# Fitting a nanobody to an ArsR regulator

An arginine sits on one helix of our target, with a phenylalanine beside it and a glutamate one turn away. This mix of charge and grease belongs to an ArsR family transcriptional regulator from Maridesulfovibrio sp.

Target sequence: MDYPERVAQHLRITILRFLQEEANYALNEDILLDLTVEYAFDRDSSRLRKELRWLEDQGLVELKDVNGLYIATLTKRGSDVANGKKHDGVKKPEPRL

Starting nanobody: EVQLVESGGGLVQPGGSLRLSCAASGSTFGVLLMAWYRQAPGKGRELVAGIMRSGYTLYADSVKGRFTISRDNAKNTLYLQMNSLRPEDTAVYYCAFLIRTRDGNGVDKYWGQGTLVTVSS

The two are predicted to dock like this:
């Protein structure tokens, strides 16, 4: 079942922003699932994996499979997008206050 | 172990303002997200606003432009400034901190006890 593209674009920027917050720019998918659920995204690990793979295909993250669990690491291009660089399929981050 | 204590709730007229505080005791090292939630009678708990370590904020659509989340790292305190309050904002407000586990592979979620906000004529 497809969910709206607007929701997907919001999930994508949310993932990139959480990765940007980390000193090593990396989080495993279980942490990402817990964090994204807080923004009313469904707890849906297969959907999260689909979006992580999309982000990797776009060159915005790198994925490493460690014993069946993805670790996502932000790329330089992903960091630029997290900070506001335009990228089709990713919602612009919210302005800082 | 982290303990969270909310304060600042109360009765206020429509159009009024309140400032909620959430004081954290214990170590917040490794915090990933600090957030306010609310739960109205007969409804589920919903996110109101969140703030990441860097200060990046997110808001529910229903409160954008009226509520401001902020924090004071020196006092280990999270705030929610609520302006232009309406009867539909009536709820118990909870703060939550999501903190990376000691081994770094997971997240623990800590909740406060809640503070009641009533918006009524």
């Amino acid at each position: 079942m497809d969910y709206p593209e607007r929701v997907a674009q919001h999930l994508r920027i949310t993932i990139l922003r959480f990765l940007q917050e980390e000193a090593n720019y990396a989080l495993n998918e279980d942490i990402l699932l817990d964090l994204t659920v807080e923004y009313a995204f469904d707890r849906d690990s297969s959907r999260l994996r689909k979006e992580l793979r999309w982000l990797e295909d776009q060159g915005l993250v790198e994925l490493k499979d460690v014993n069946g669990l993805y670790i996502a690491t932000l790329t330089k291009r992903g960091s630029d997008v997290a900070n506001g660089k335009k990228h089709d399929g990713v919602k612009k981050p919210e302005p800082r206050l | 172990e982290v303990q969270l204590v909310e304060s600042g709730g109360g009765l206020v007229q429509p159009g009024g303002s309140l400032r909620l505080s959430c004081a954290a005791s214990g170590s917040t090292f490794g915090v990933l997200l600090m957030a306010w939630y609310r739960q109205a009678p007969g409804k589920g708990r919903e996110l109101v606003a969140g703030i990441m370590r860097s200060g990046y904020t997110l808001y529910a659509d229903s409160v954008k432009g009226r509520f401001t989340i902020s924090r004071d790292n020196a006092k280990n305190t999270l705030y929610l400034q609520m302006n232009s309050l309406r009867p539909e904002d009536t709820a118990v407000y909870y703060c939550a901190f999501l903190i990376r586990t000691r081994d770094g592979n997971g997240v623990d979620k800590y909740w406060g006890q809640g503070t009641l906000v009533t918006v009524s004529s």

Numbering runs sequentially along each chain, without an antibody scheme. Initially, the binder's CDR2 loop lies against that arginine, R17, and its neighbours F18 and E21. CDR1, CDR3 and the framework cover target residues including L35, E38 and Y39. All structures and binding outcomes here are computed, and none has been checked by experiment.

## CDR2 and the R17 helix

Q: Does M to F at position 52, with Y to F at position 56, improve, impair or maintain predicted binding?

A: The pair is predicted to improve binding, and this variant becomes the running best. Binder F52 presses a flat ring against methionine's former partners, target R17, F18 and E21. Position 56 loses its hydrogen bond to the target's E94 backbone but adds N83, P95 and R96 to its packing against R17 and P93. The pose also shifts, and neither substitution can claim sole credit.

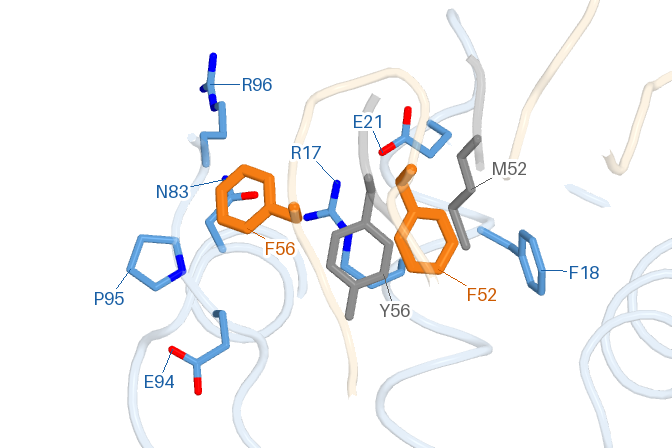
M to F at 52 and Y to F at 56, with old side chains gray, new ones orange, and target residues including R17, F18 and E21 blue. Only one of the repeated predictions is pictured each time, with dashes for its possible hydrogen bonds; the description keeps to bonds found in a majority of the models.

Q: Should S to L at position 54, with F to Y at position 56, be avoided?

A: Yes, predicted binding drops sharply. Leucine lacks the hydroxyl that binder S54 offers to target R17 and E21, while tyrosine adds one to a packed ring. No reliable pose emerges to show which matters.

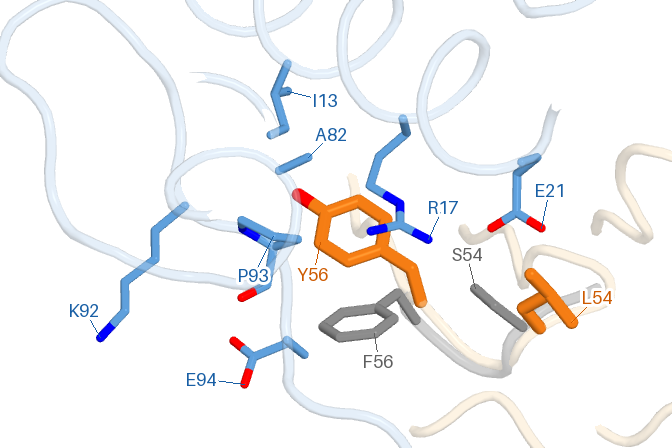
S to L at 54 and F to Y at 56, overlaid on the earlier pose near target R17 and E21.

Q: What is the net effect of F to Y at position 56 and L to P at position 58?

A: A large predicted loss. Binder L58 rests against target I13 and P93, and proline may distort the backbone there, but the variant cannot be placed with confidence.

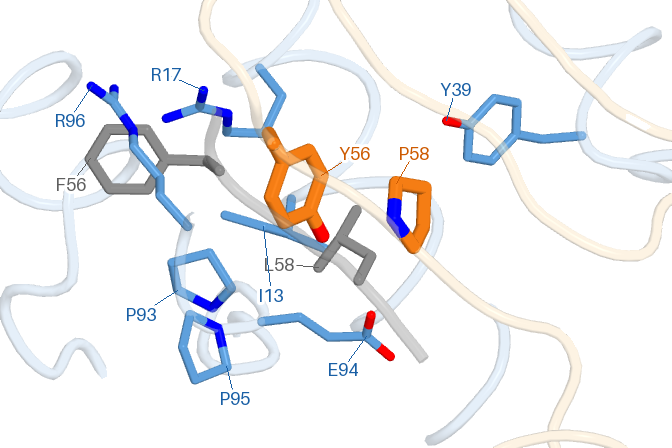
F to Y at 56 and L to P at 58, near target I13, R17 and P93.

Q: Is L to Y at position 58 a gain-of-affinity substitution?

A: No, modelled affinity falls steeply, and the pose is uncertain. The ring may be too bulky for leucine's place beside target I13 and P93.

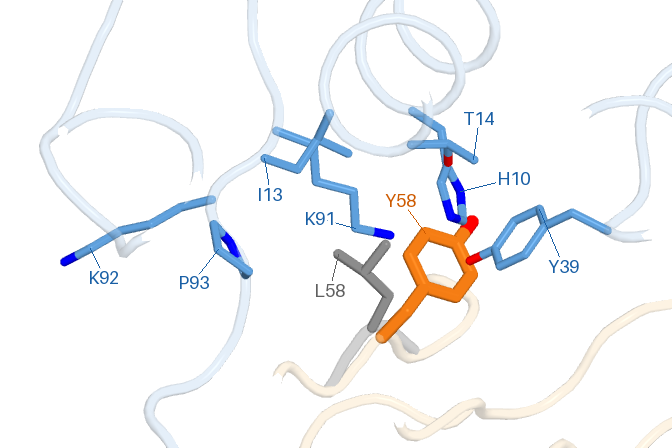
L to Y at 58, overlaid on the earlier pose near target I13 and P93.

Q: If we swap in F to Y at position 56 and N to L at position 105, does the binder hold on differently?

A: Yes, it is predicted to lose much of its hold. Binder Y56 keeps target R17, N83 and P93 but loses P95 and R96, and binder T57 loses its backbone hydrogen bond to target E94. Position 105 only grazes target I31 either way, so suspicion falls on the added hydroxyl.

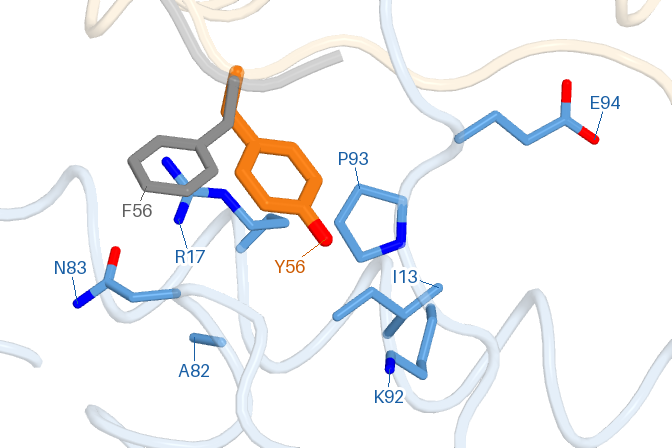
F to Y at 56, near target R17, N83 and P93.

## The E38 and Y39 patch

Q: Does the variant with K to Y at position 109 hold on more tightly?

A: Seemingly not; its predicted grip loosens greatly, leaving no dependable pose. Binder K109 meets target E38 through packing, a salt bridge and a hydrogen bond to its backbone. Neutral tyrosine cannot replace that charge.

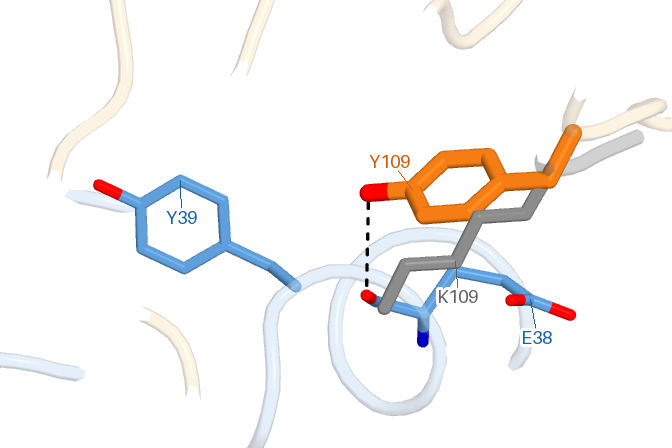
K to Y at 109, near target E38 and Y39.

Q: Does L to F at position 33, with L to D at position 98, improve, impair or maintain predicted binding?

A: The pair is predicted to impair binding severely. Position 33 moves from target Y39 to F18, while position 98 keeps target L35 but loses F18 and E38. Placing an acid near greasy residues and a glutamate may be costly, though the new ring could share the blame.

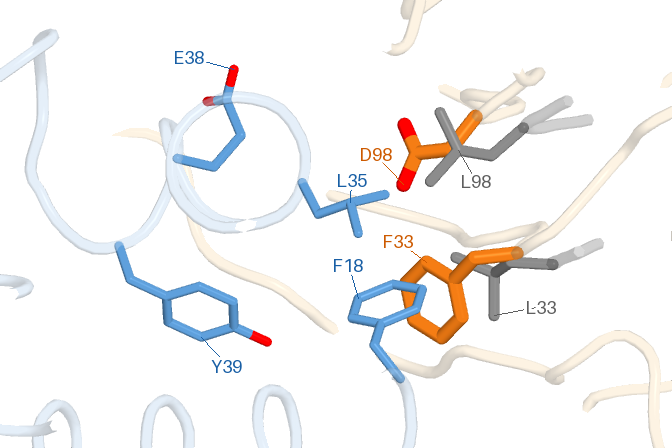
L to F at 33 and L to D at 98, near target F18, L35, E38 and Y39.

## The CDR2 turn and the CDR3 flank

Q: Should G to M at position 55 be avoided?

A: Yes, computed binding plunges. Glycine only brushes the target's tail, whereas methionine lies against R96 and forms a backbone hydrogen bond with L97 there. However, the pose shifts, and binder Y37 loses its bonds to the target's E38 and Y39 backbone. The turn may need glycine's flexibility.

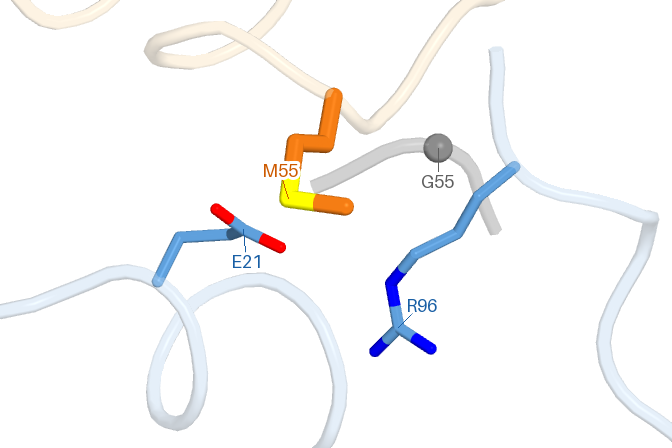
G to M at 55, near target E21 and R96.

Q: What is the net effect of F to I at position 56 and T to I at position 57?

A: A large loss in predicted binding. Binder I57 keeps the backbone bond to target E94 and adds contact with L97, but binder I56 loses target N83 and P95. A branched chain may be a poor stand-in for the broad ring.

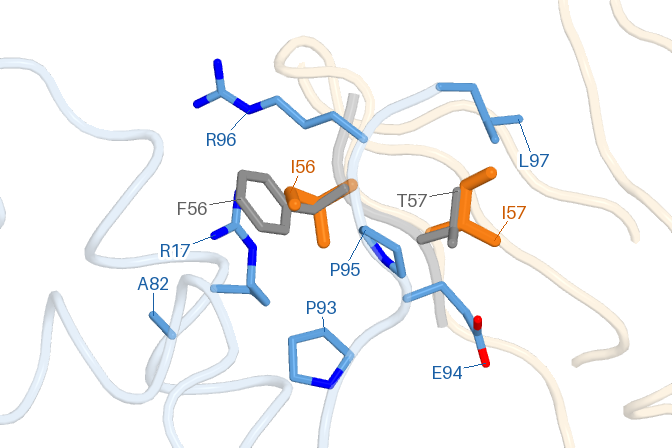
F to I at 56 and T to I at 57, near target R17, E94 and L97.

Q: Do F to N at position 56 and R to G at position 100 raise affinity?

A: No, expected affinity is far lower, with no trustworthy pose. The binder gives up both its ring against target R17 and its salt bridge to target E22, and either loss could matter.

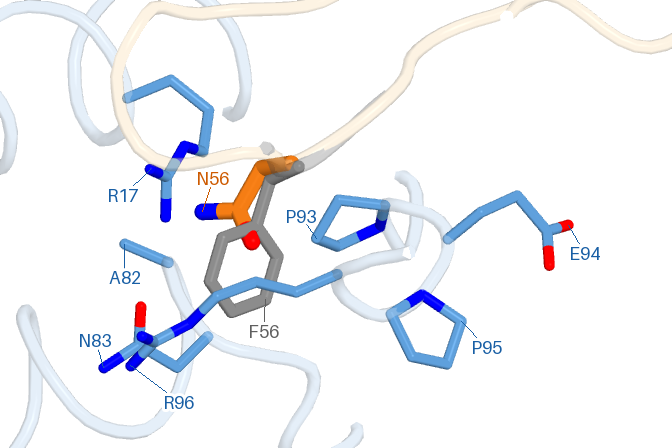
F to N at 56, overlaid on the earlier pose near target R17 and N83.

Q: With F to L at position 52 and G to P at position 104, does the binder hold on differently?

A: Yes, its modelled hold is much weaker. Leucine offers target R17, F18 and E21 less surface, and proline may strain CDR3 where glycine skims target I31. Without a credible pose, both remain guesses.

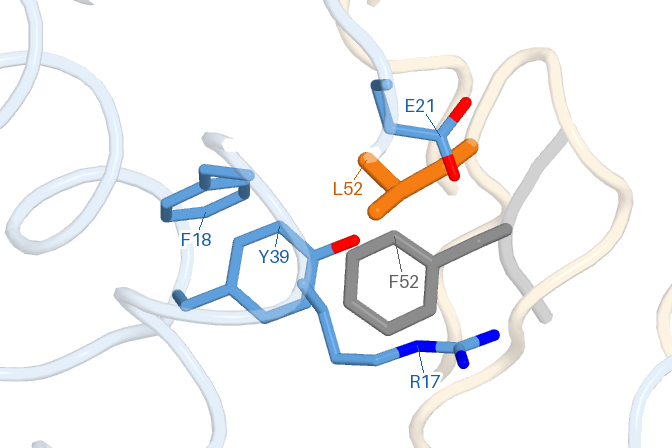
F to L at 52, near target R17, F18 and E21.

Q: Does the variant with F to Y at position 56 and V to Y at position 107 hold on more tightly?

A: Seemingly not; its predicted grip loosens drastically and its placement is unclear. Tyrosine may crowd target L35, where binder V107 sits. Every return to tyrosine at 56 has also fared badly, though always alongside another substitution.

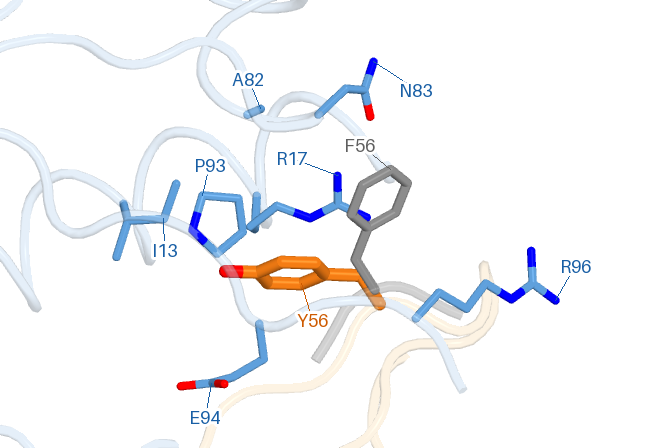
F to Y at 56, near target R17, N83 and P93.

## Around H10, K91 and E94

Q: Does L to D at position 58 improve, impair or maintain predicted binding?

A: It is expected to improve binding, and this variant becomes the running best. Leucine's packing against target I13 and P93 gives way to hydrogen bonds with target H10 and Y39 and a salt bridge with K91. A short acid appears to suit these polar partners, even though binder T57 loses its backbone bond to target E94.

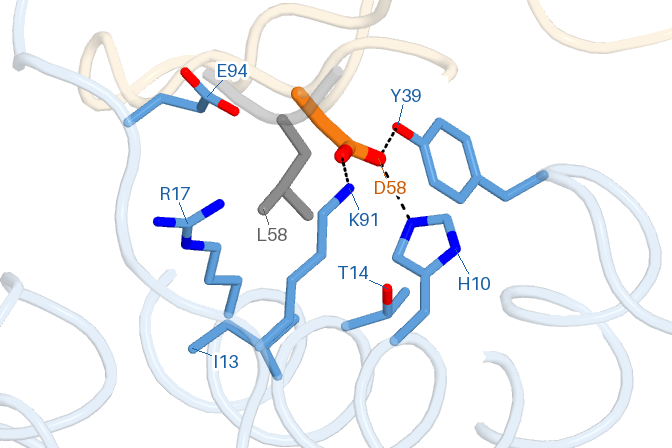
L to D at 58, near target H10, Y39 and K91.

Q: Should Y to L at position 59, with R to N at position 100, be avoided?

A: Yes, predicted binding drops. Position 59 keeps its contacts with target K91 and E94, but position 100 loses its salt bridge to target E22 and its packing against I31 and L35. Binder K64 also loses its salt bridge to target E94, so weaker charge pairing is a plausible cause.

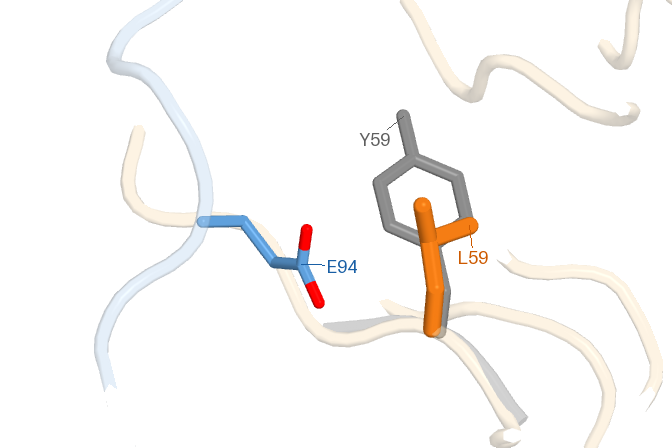
Y to L at 59, beside target E94.

## The E21 and E38 edges

Q: What is the net effect of G to W at position 55?

A: A large computed loss. Where glycine hardly reaches target R96, tryptophan leans on both R96 and E21. As with methionine, the pose moves and binder Y37 loses its bonds to the target backbone, suggesting that bulk here unseats distant contacts.

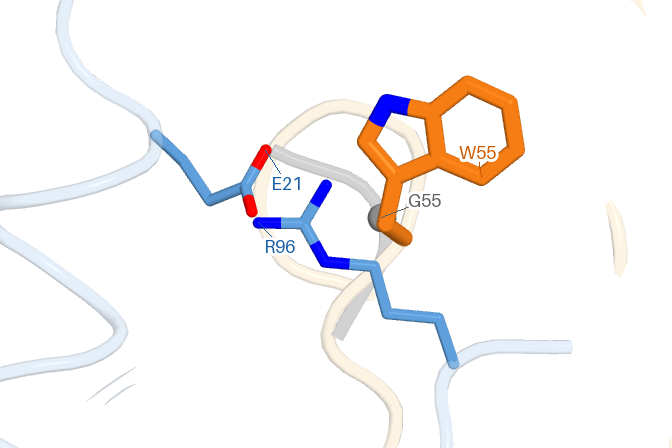
G to W at 55, near target E21 and R96, with the old binder overlaid on the new pose.

Q: With binder D58 in place, is K to Y at position 109 a gain-of-affinity substitution?

A: No, predicted affinity again falls steeply. Tyrosine makes only glancing contact with target E38, without lysine's salt bridge or hydrogen bond. This supports a preference for a long, positive side chain.

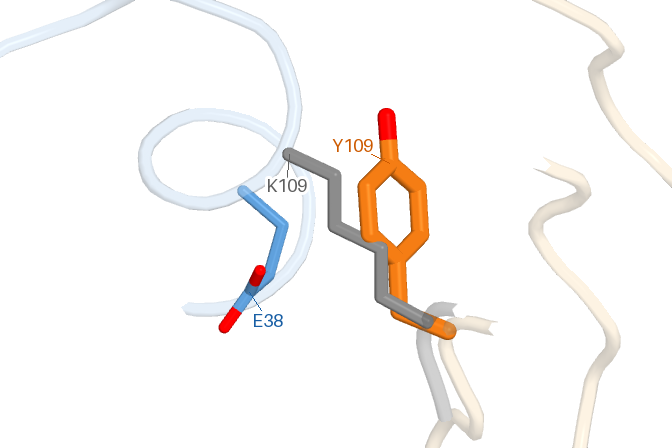
K to Y at 109, beside target E38.

Q: If we swap in G to Y at position 55 and F to K at position 56, does the hold change?

A: Yes, the modelled hold weakens greatly. The pose shifts and neither new residue keeps a stable contact, so the packing against target R17, A82 and N83 disappears. Bulk at 55 and positive charge near the arginine may both contribute.

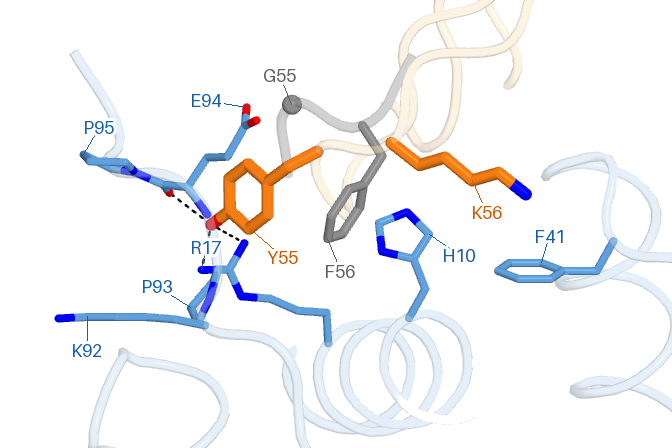
G to Y at 55 and F to K at 56, near target R17 and P93, with the old binder overlaid on the new pose.

Q: Does the variant with S to L at position 54 and T to L at position 57 hold on more tightly?

A: Seemingly yes; predicted binding improves, and both substitutions are kept. Binder L54 trades serine's side-chain hydrogen bond for packing against target Q20 and E21, while backbone bonds from 54 to E21 and from 57 to R17 survive. Binder F56 also reaches target Q20. Credit cannot be divided, but L54's earlier failure may reflect its tyrosine partner or the different background.

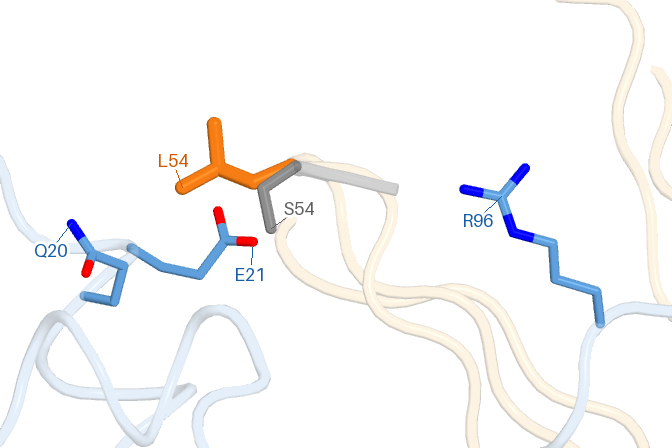
S to L at 54, near target Q20, E21 and R96.

## The whole interface

That variant is the best overall and is predicted to bind far better than the start. It carries F52, L54, F56, L57 and D58.

Final sequence: EVQLVESGGGLVQPGGSLRLSCAASGSTFGVLLMAWYRQAPGKGRELVAGIFRLGFLDYADSVKGRFTISRDNAKNTLYLQMNSLRPEDTAVYYCAFLIRTRDGNGVDKYWGQGTLVTVSS

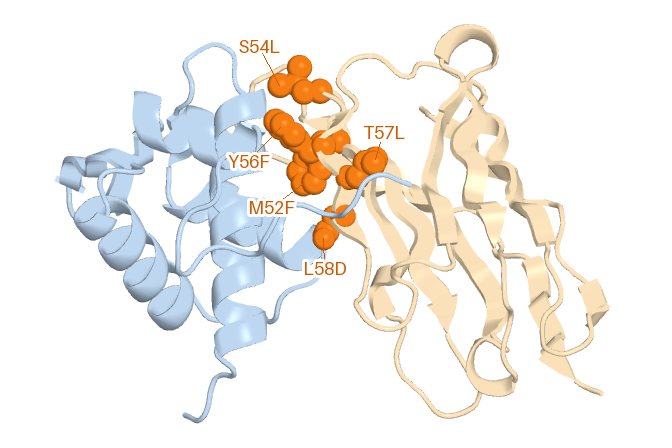
The final complex, with target pale blue, binder pale orange, and side chains that differ from the start as orange spheres.

The predictions favor phenylalanines at binder positions 52 and 56 around target R17, and a short acid at 58 facing target H10, Y39 and K91. Leucines at 54 and 57 are favored as a pair, with their backbones bonded to the R17 helix. Elsewhere, the predictions favor keeping binder R100 and K109 opposite target E22 and E38, and binder L33, Y37 and L98 against the target's E38 and Y39 patch.

They disfavor replacing glycine at 55 with something bulky, and tyrosine at 58 or 109. Tyrosine at 56 and an acid at 98 also look unfavorable, though only paired substitutions test them. A new local contact is a poor guide if the rest of the binder has to move to make it.